# Reshaping an antibody Fv against holo-[acyl-carrier-protein] synthase

The target was holo-[acyl-carrier-protein] synthase: MIKGIGIDIIEVVRIKKAVEKNSRFLQRIFTENEIKYFEENSLQTVSIAGNFAAKEAVVKALGTGLRAFSWTEMEIQRNSLGKPSVVLYGRAKRVAETLGVHQMLITISHSKDYAVAQAIALENLQPIKGSVEIYENCK

The starting Fv, numbered sequentially along each chain, was: VH: EVQLVQSGAEVKKPGASVKVSCKASGYTKTLGVIHWVRQAPGQGLEWIGGIYATWKIKVYRRKFQGRVTMTADTSTSTVYMELSSLRSEDTAVYYCAREAYSGSFPVWGQGTLVTVSS VL: DVQVTQSPSSLSASVGDRVTITCRSSQSLLDSDGKNYLSWYLHKPGKAPQLLIYEASKRASGVPDRFSGSGSGTDFTLTISSLQPEDFATYYCMQNNYWPVTFGQGTKVEIK

All structures and outcomes here were predicted by a model, not measured, and real binding may differ.

## The heavy and light loops

The first variant, heavy T30V/V59A, changed a threonine resting against target Glu39 and Glu40 and a valine touching target Glu20. It scored far below the start. No reliable binding pose emerged, leaving it unclear whether the lost hydroxyl or the trimmed valine mattered more.

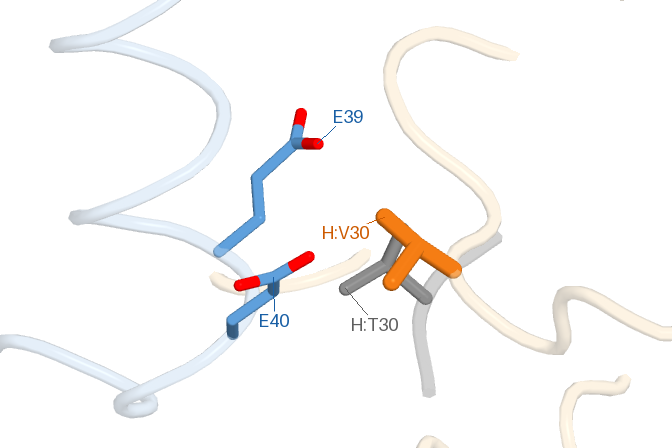
Heavy T30V beside target Glu39 and Glu40, with the old side chain gray, the new one orange and target residues blue. Here and below, any dashes link polar atoms that lie close in one sampled model; the text goes by what most predictions agree on, which may be fewer bonds.

Heavy G32E put an acid in place of a glycine that grazed target Glu39. Predicted affinity fell sharply, and the Fv could not be placed with confidence. Crowding and repulsion from Glu39 were both plausible causes.

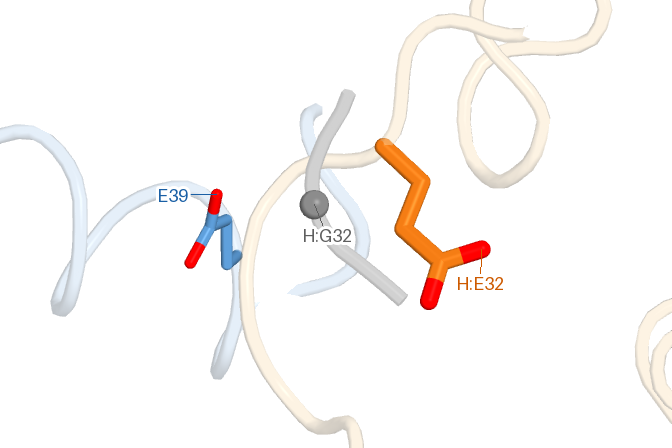
Heavy G32E near target Glu39.

Next, heavy G103Y was paired with light D31W. The glycine had brushed target Arg24, while the aspartate lay against target Arg28 and formed a salt bridge with it. The pair scored far below the start. Its pose was uncertain, and either the added bulk or the lost charge could have been responsible.

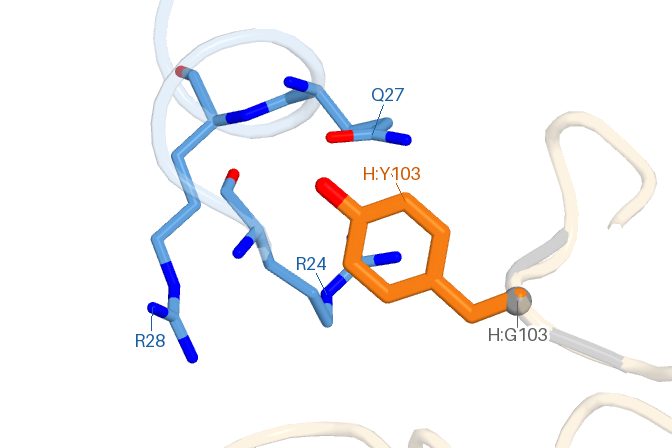
Heavy G103Y laid onto the earlier design's pose, with target Arg24, Gln27 and Arg28.

Heavy W55F came with light N97D. The tryptophan had nestled among target Leu26, Phe38, Glu39, Thr45 and Ile48 and hydrogen-bonded to the Leu43 backbone, while the asparagine bonded to target Arg28. Predicted affinity dropped steeply. Without a dependable pose, neither change could be singled out.

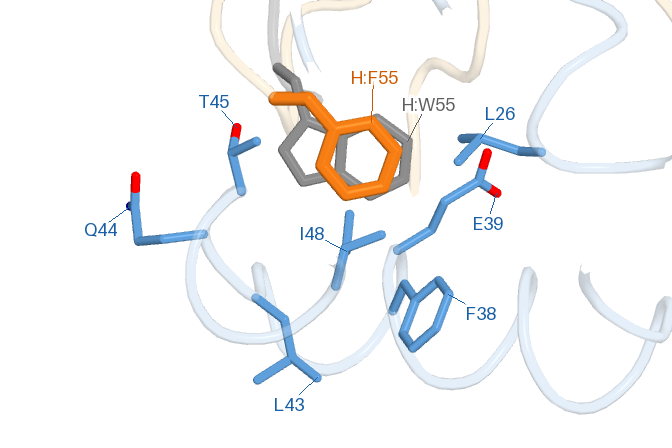
Heavy W55F among target Leu26, Phe38, Glu39, Leu43, Thr45 and Ile48.

## CDR-H2 and CDR-L3

Heavy K58P replaced a lysine that only skimmed target Glu20. This variant scored above the start and became the running best. Proline made equally little contact, but heavy Tyr52 now leaned on target Gln27. Because proline restricts the backbone, it may have steadied CDR-H2.

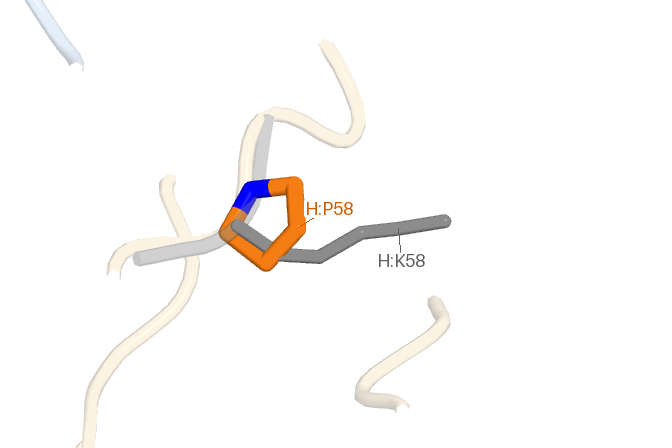
Heavy K58P, with no target residue close enough to draw.

Light N97D was then tried alone, changing the asparagine whose backbone and side chain both hydrogen-bonded to target Arg28. Predicted affinity fell. Aspartate kept the backbone bond and made a salt bridge with Arg28, while heavy Tyr52 lost its packing against target Gln27. The new ion pair perhaps failed to repay the cost of stripping water from a charge.

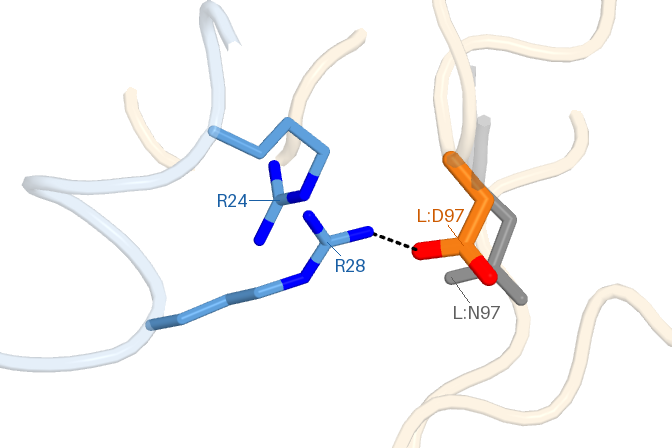
Light N97D with target Arg24 and Arg28.

Heavy W55K swapped the ring lodged among target Leu26, Phe38 and Ile48 for a flexible, charged chain. The result scored far below the running best. Lysine reached target Leu26, Ile35 and Leu43 but made no hydrogen bond to the Leu43 backbone. The pose shifted, and heavy Lys29 and Thr30 lost contacts with target Glu40 and Glu39, respectively. The ring had probably anchored the Fv on this largely nonpolar patch.

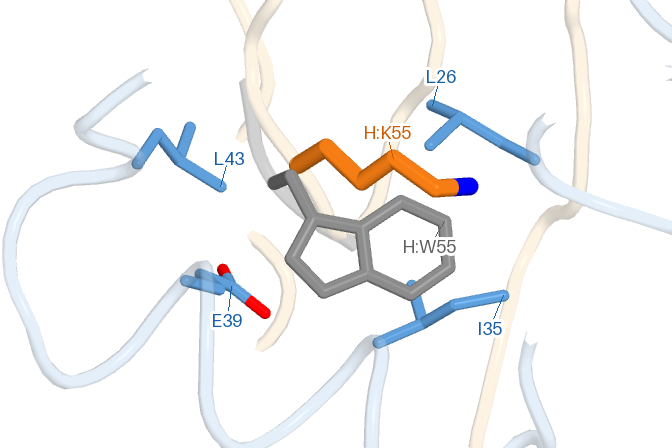
Heavy W55K, with the old binder laid onto the new pose beside target Leu26, Ile35, Glu39 and Leu43.

Light N96M/Y98L altered two residues with only glancing contacts in the running best: Asn96 with target Arg24, and Tyr98 with target Ser23 and Arg28. Predicted affinity rose, and both changes were kept. Each new residue hydrogen-bonded to target Ser23 through its backbone. Light Trp99 gained contacts with target Val19 and Lys21, and light Tyr37 bonded to target Arg24. Meanwhile, heavy Tyr52 let go of target Gln27, and heavy Glu99 lost its salt bridge to target Arg24. The benefit seemed to come from CDR-L3 settling differently.

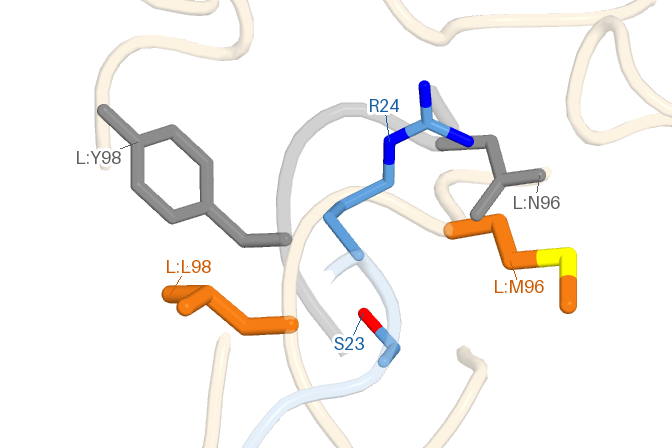
Light N96M/Y98L beside target Ser23 and Arg24.

Heavy I57A shortened a side chain lying across target Lys16, Val19 and Glu20. It brought a large fall in predicted affinity. Alanine held no lasting contact, suggesting that this helix needed a longer nonpolar group to cover it.

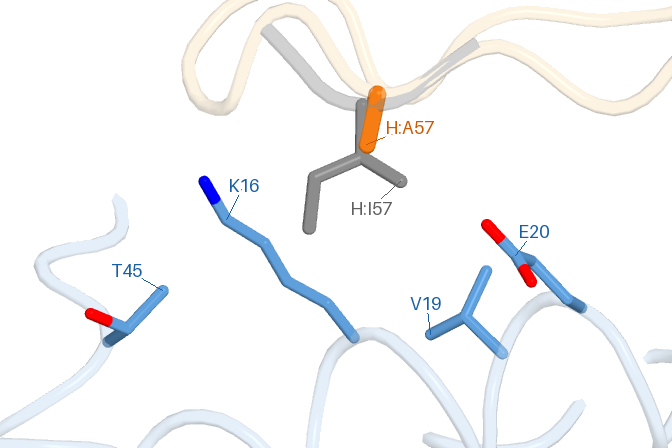
Heavy I57A with target Lys16, Val19, Glu20 and Thr45.

Light N97L changed an asparagine that by now bonded only through its backbone, to target Ser23. The variant scored about level with the running best and was not kept. Leucine preserved that bond, so the amide side chain appeared dispensable in this arrangement.

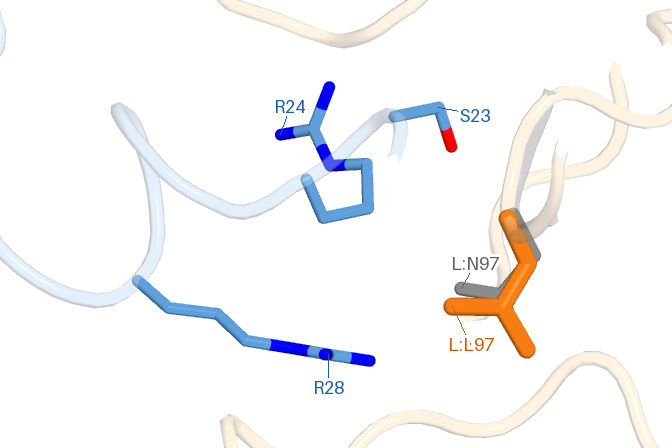
Light N97L near target Ser23, Arg24 and Arg28.

Light N97F/W99N changed the same asparagine along with a tryptophan that covered target Lys21, Asn22 and Ser23 and bonded to the Val19 and Glu20 backbones. Predicted affinity fell a long way. Light Phe97 made its backbone bond to target Arg28 instead, and light Asn99 offered only a hydrogen bond to target Ser23. Losing the broad ring was a likely cost, though that change was never tested alone.

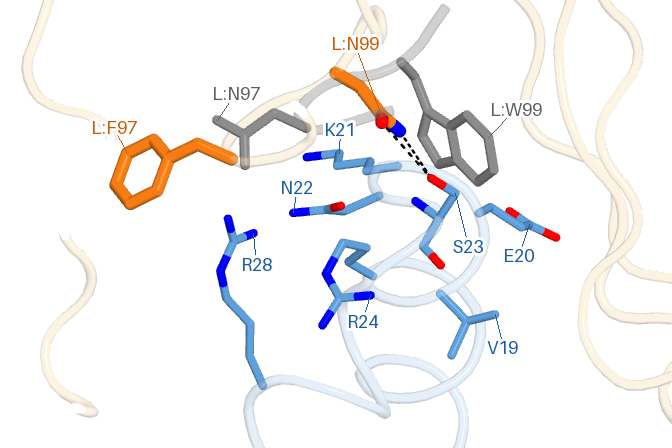
Light N97F/W99N with target Val19 through Arg24, and Arg28.

## In and around the heavy-chain contacts

Heavy V33T/S104G involved two residues with no persistent target contact. The pair scored above the running best and was carried forward. Neither new residue engaged the target, but heavy Glu99 regained its salt bridge with target Arg24 as light Tyr37 lost its hydrogen bond there. An indirect effect on loop shape was possible, although the contacts did not settle the cause.

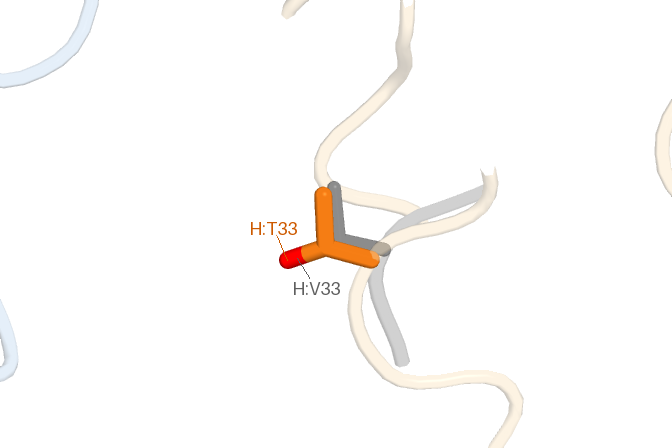
Heavy V33T, with no target residue near enough to show.

Heavy W55T/I57V shrank two side chains. Trp55 had been touching target Leu26, Glu39, Gln44, Thr45 and Ile48, and Ile57 spanned target Lys16, Val19 and Glu20. Predicted affinity went down. Valine retained the isoleucine's partners, whereas threonine hardly reached its patch, making position 55 the likelier source of the loss.

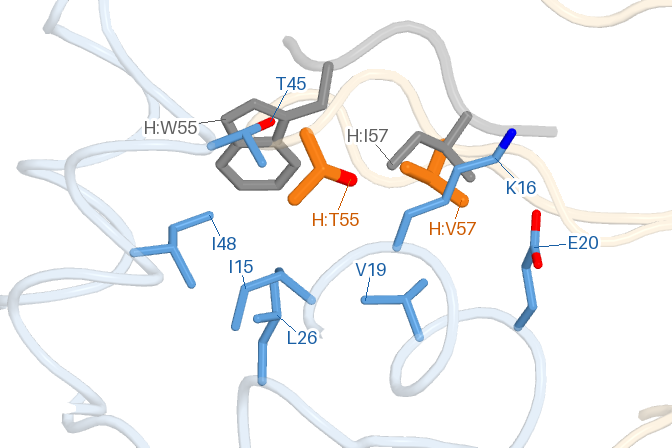
Heavy W55T/I57V with target Lys16, Val19, Glu20, Leu26, Thr45 and Ile48.

Heavy W55F, now alone, put a smaller aromatic ring on the same patch, where tryptophan also bonded to the target Leu43 backbone. It scored below the running best. Phenylalanine still met target Leu26, Thr45 and Ile48, but missed Glu39 and Gln44 and had no ring NH to offer Leu43. Both the reach and the hydrogen bond of tryptophan probably counted.

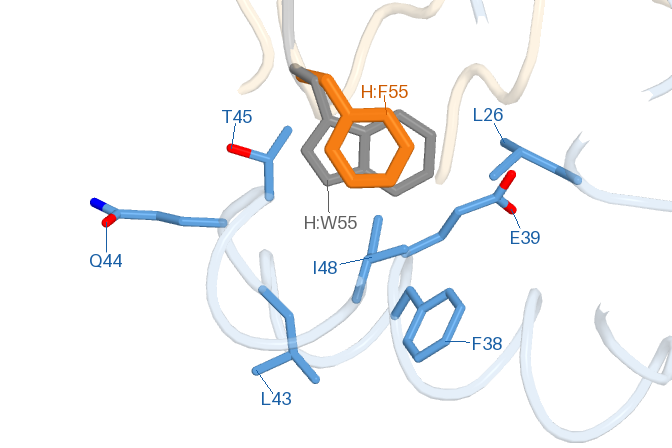
Heavy W55F beside target Leu26, Glu39, Leu43, Gln44, Thr45 and Ile48.

Heavy G32P/Y52L replaced the glycine bordering target Glu39 and the tyrosine resting on target Val19 and Leu26. Predicted affinity fell heavily. Both new residues kept those contacts, but heavy Thr54 and Trp55 parted from target Glu39, and heavy Ile57 from target Glu20. A need for glycine at position 32 would fit G32E too, though Y52L may have contributed.

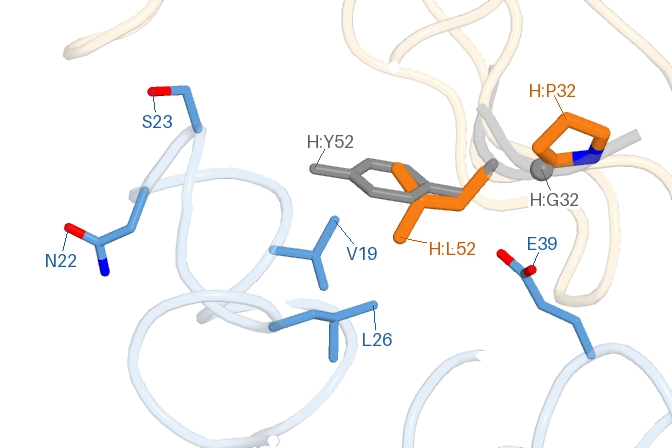
Heavy G32P/Y52L with target Val19, Asn22, Ser23, Leu26 and Glu39.

## Around target Arg24 and Arg28

Heavy G103V and light S32T enlarged residues in faint contact with target Arg24 and Arg28, respectively. Together they scored far below the running best. The threonine stayed marginal, the valine found no stable contact, and heavy Tyr101 lost hydrogen bonds to target Arg24 and Phe30. CDR-H3 may have depended on a small, flexible glycine here, although both changes tried at 103 came with a second change.

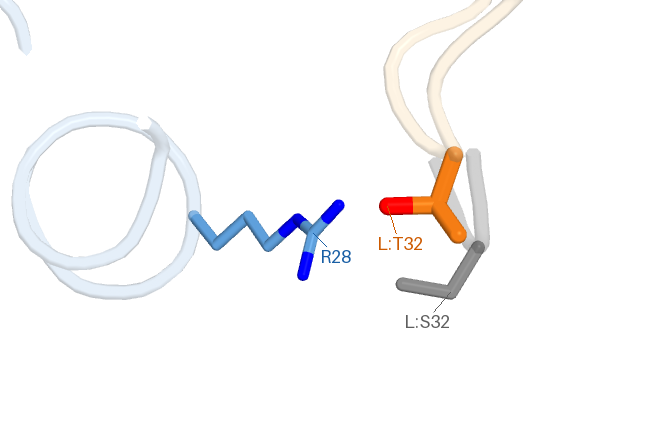
Light S32T next to target Arg28.

Light M96W placed a bulky ring where methionine's backbone had bonded to target Ser23. Predicted affinity fell. Tryptophan switched that bond to target Arg24 and pressed against the arginine, which lost its bond to heavy Tyr101. The added contact may have disturbed a more useful one.

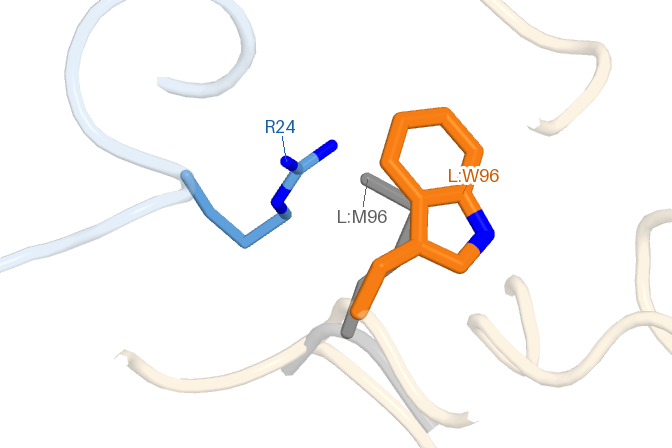
Light M96W beside target Arg24.

## The whole interface

The best design combined heavy V33T/K58P/S104G with light N96M/Y98L. It scored far above the start and had a confidently predicted interface.

Its sequence was: VH: EVQLVQSGAEVKKPGASVKVSCKASGYTKTLGTIHWVRQAPGQGLEWIGGIYATWKIPVYRRKFQGRVTMTADTSTSTVYMELSSLRSEDTAVYYCAREAYSGGFPVWGQGTLVTVSS VL: DVQVTQSPSSLSASVGDRVTITCRSSQSLLDSDGKNYLSWYLHKPGKAPQLLIYEASKRASGVPDRFSGSGSGTDFTLTISSLQPEDFATYYCMQMNLWPVTFGQGTKVEIK

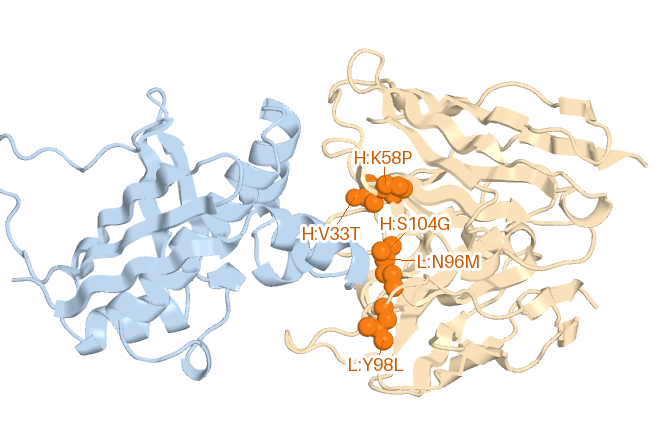
The final complex, with the target pale blue, the binder pale orange and side chains that differ from the start as orange spheres.

The predictions favored keeping the large contact residues and adjusting the loops around them. Heavy position 55 did best with tryptophan, which covered target Leu26, Thr45 and Ile48 while bonding to the Leu43 backbone. Heavy position 57 called for a branched nonpolar side chain long enough to reach the target helix at Val19. Aromatic heavy Tyr52, heavy Tyr101 and light Trp99 supplied further packing, though none was tested in isolation.

On the polar side, the favored design paired heavy Glu99 with target Arg24 and light Asp31 with target Arg28, while the backbone of light residues 96 to 98 held target Ser23. The predictions argued against smaller or charged residues at heavy 55, alanine at heavy 57, tryptophan at light 96 and aspartate at light 97. They also favored leaving glycine at heavy 32 and, less certainly, at heavy 103.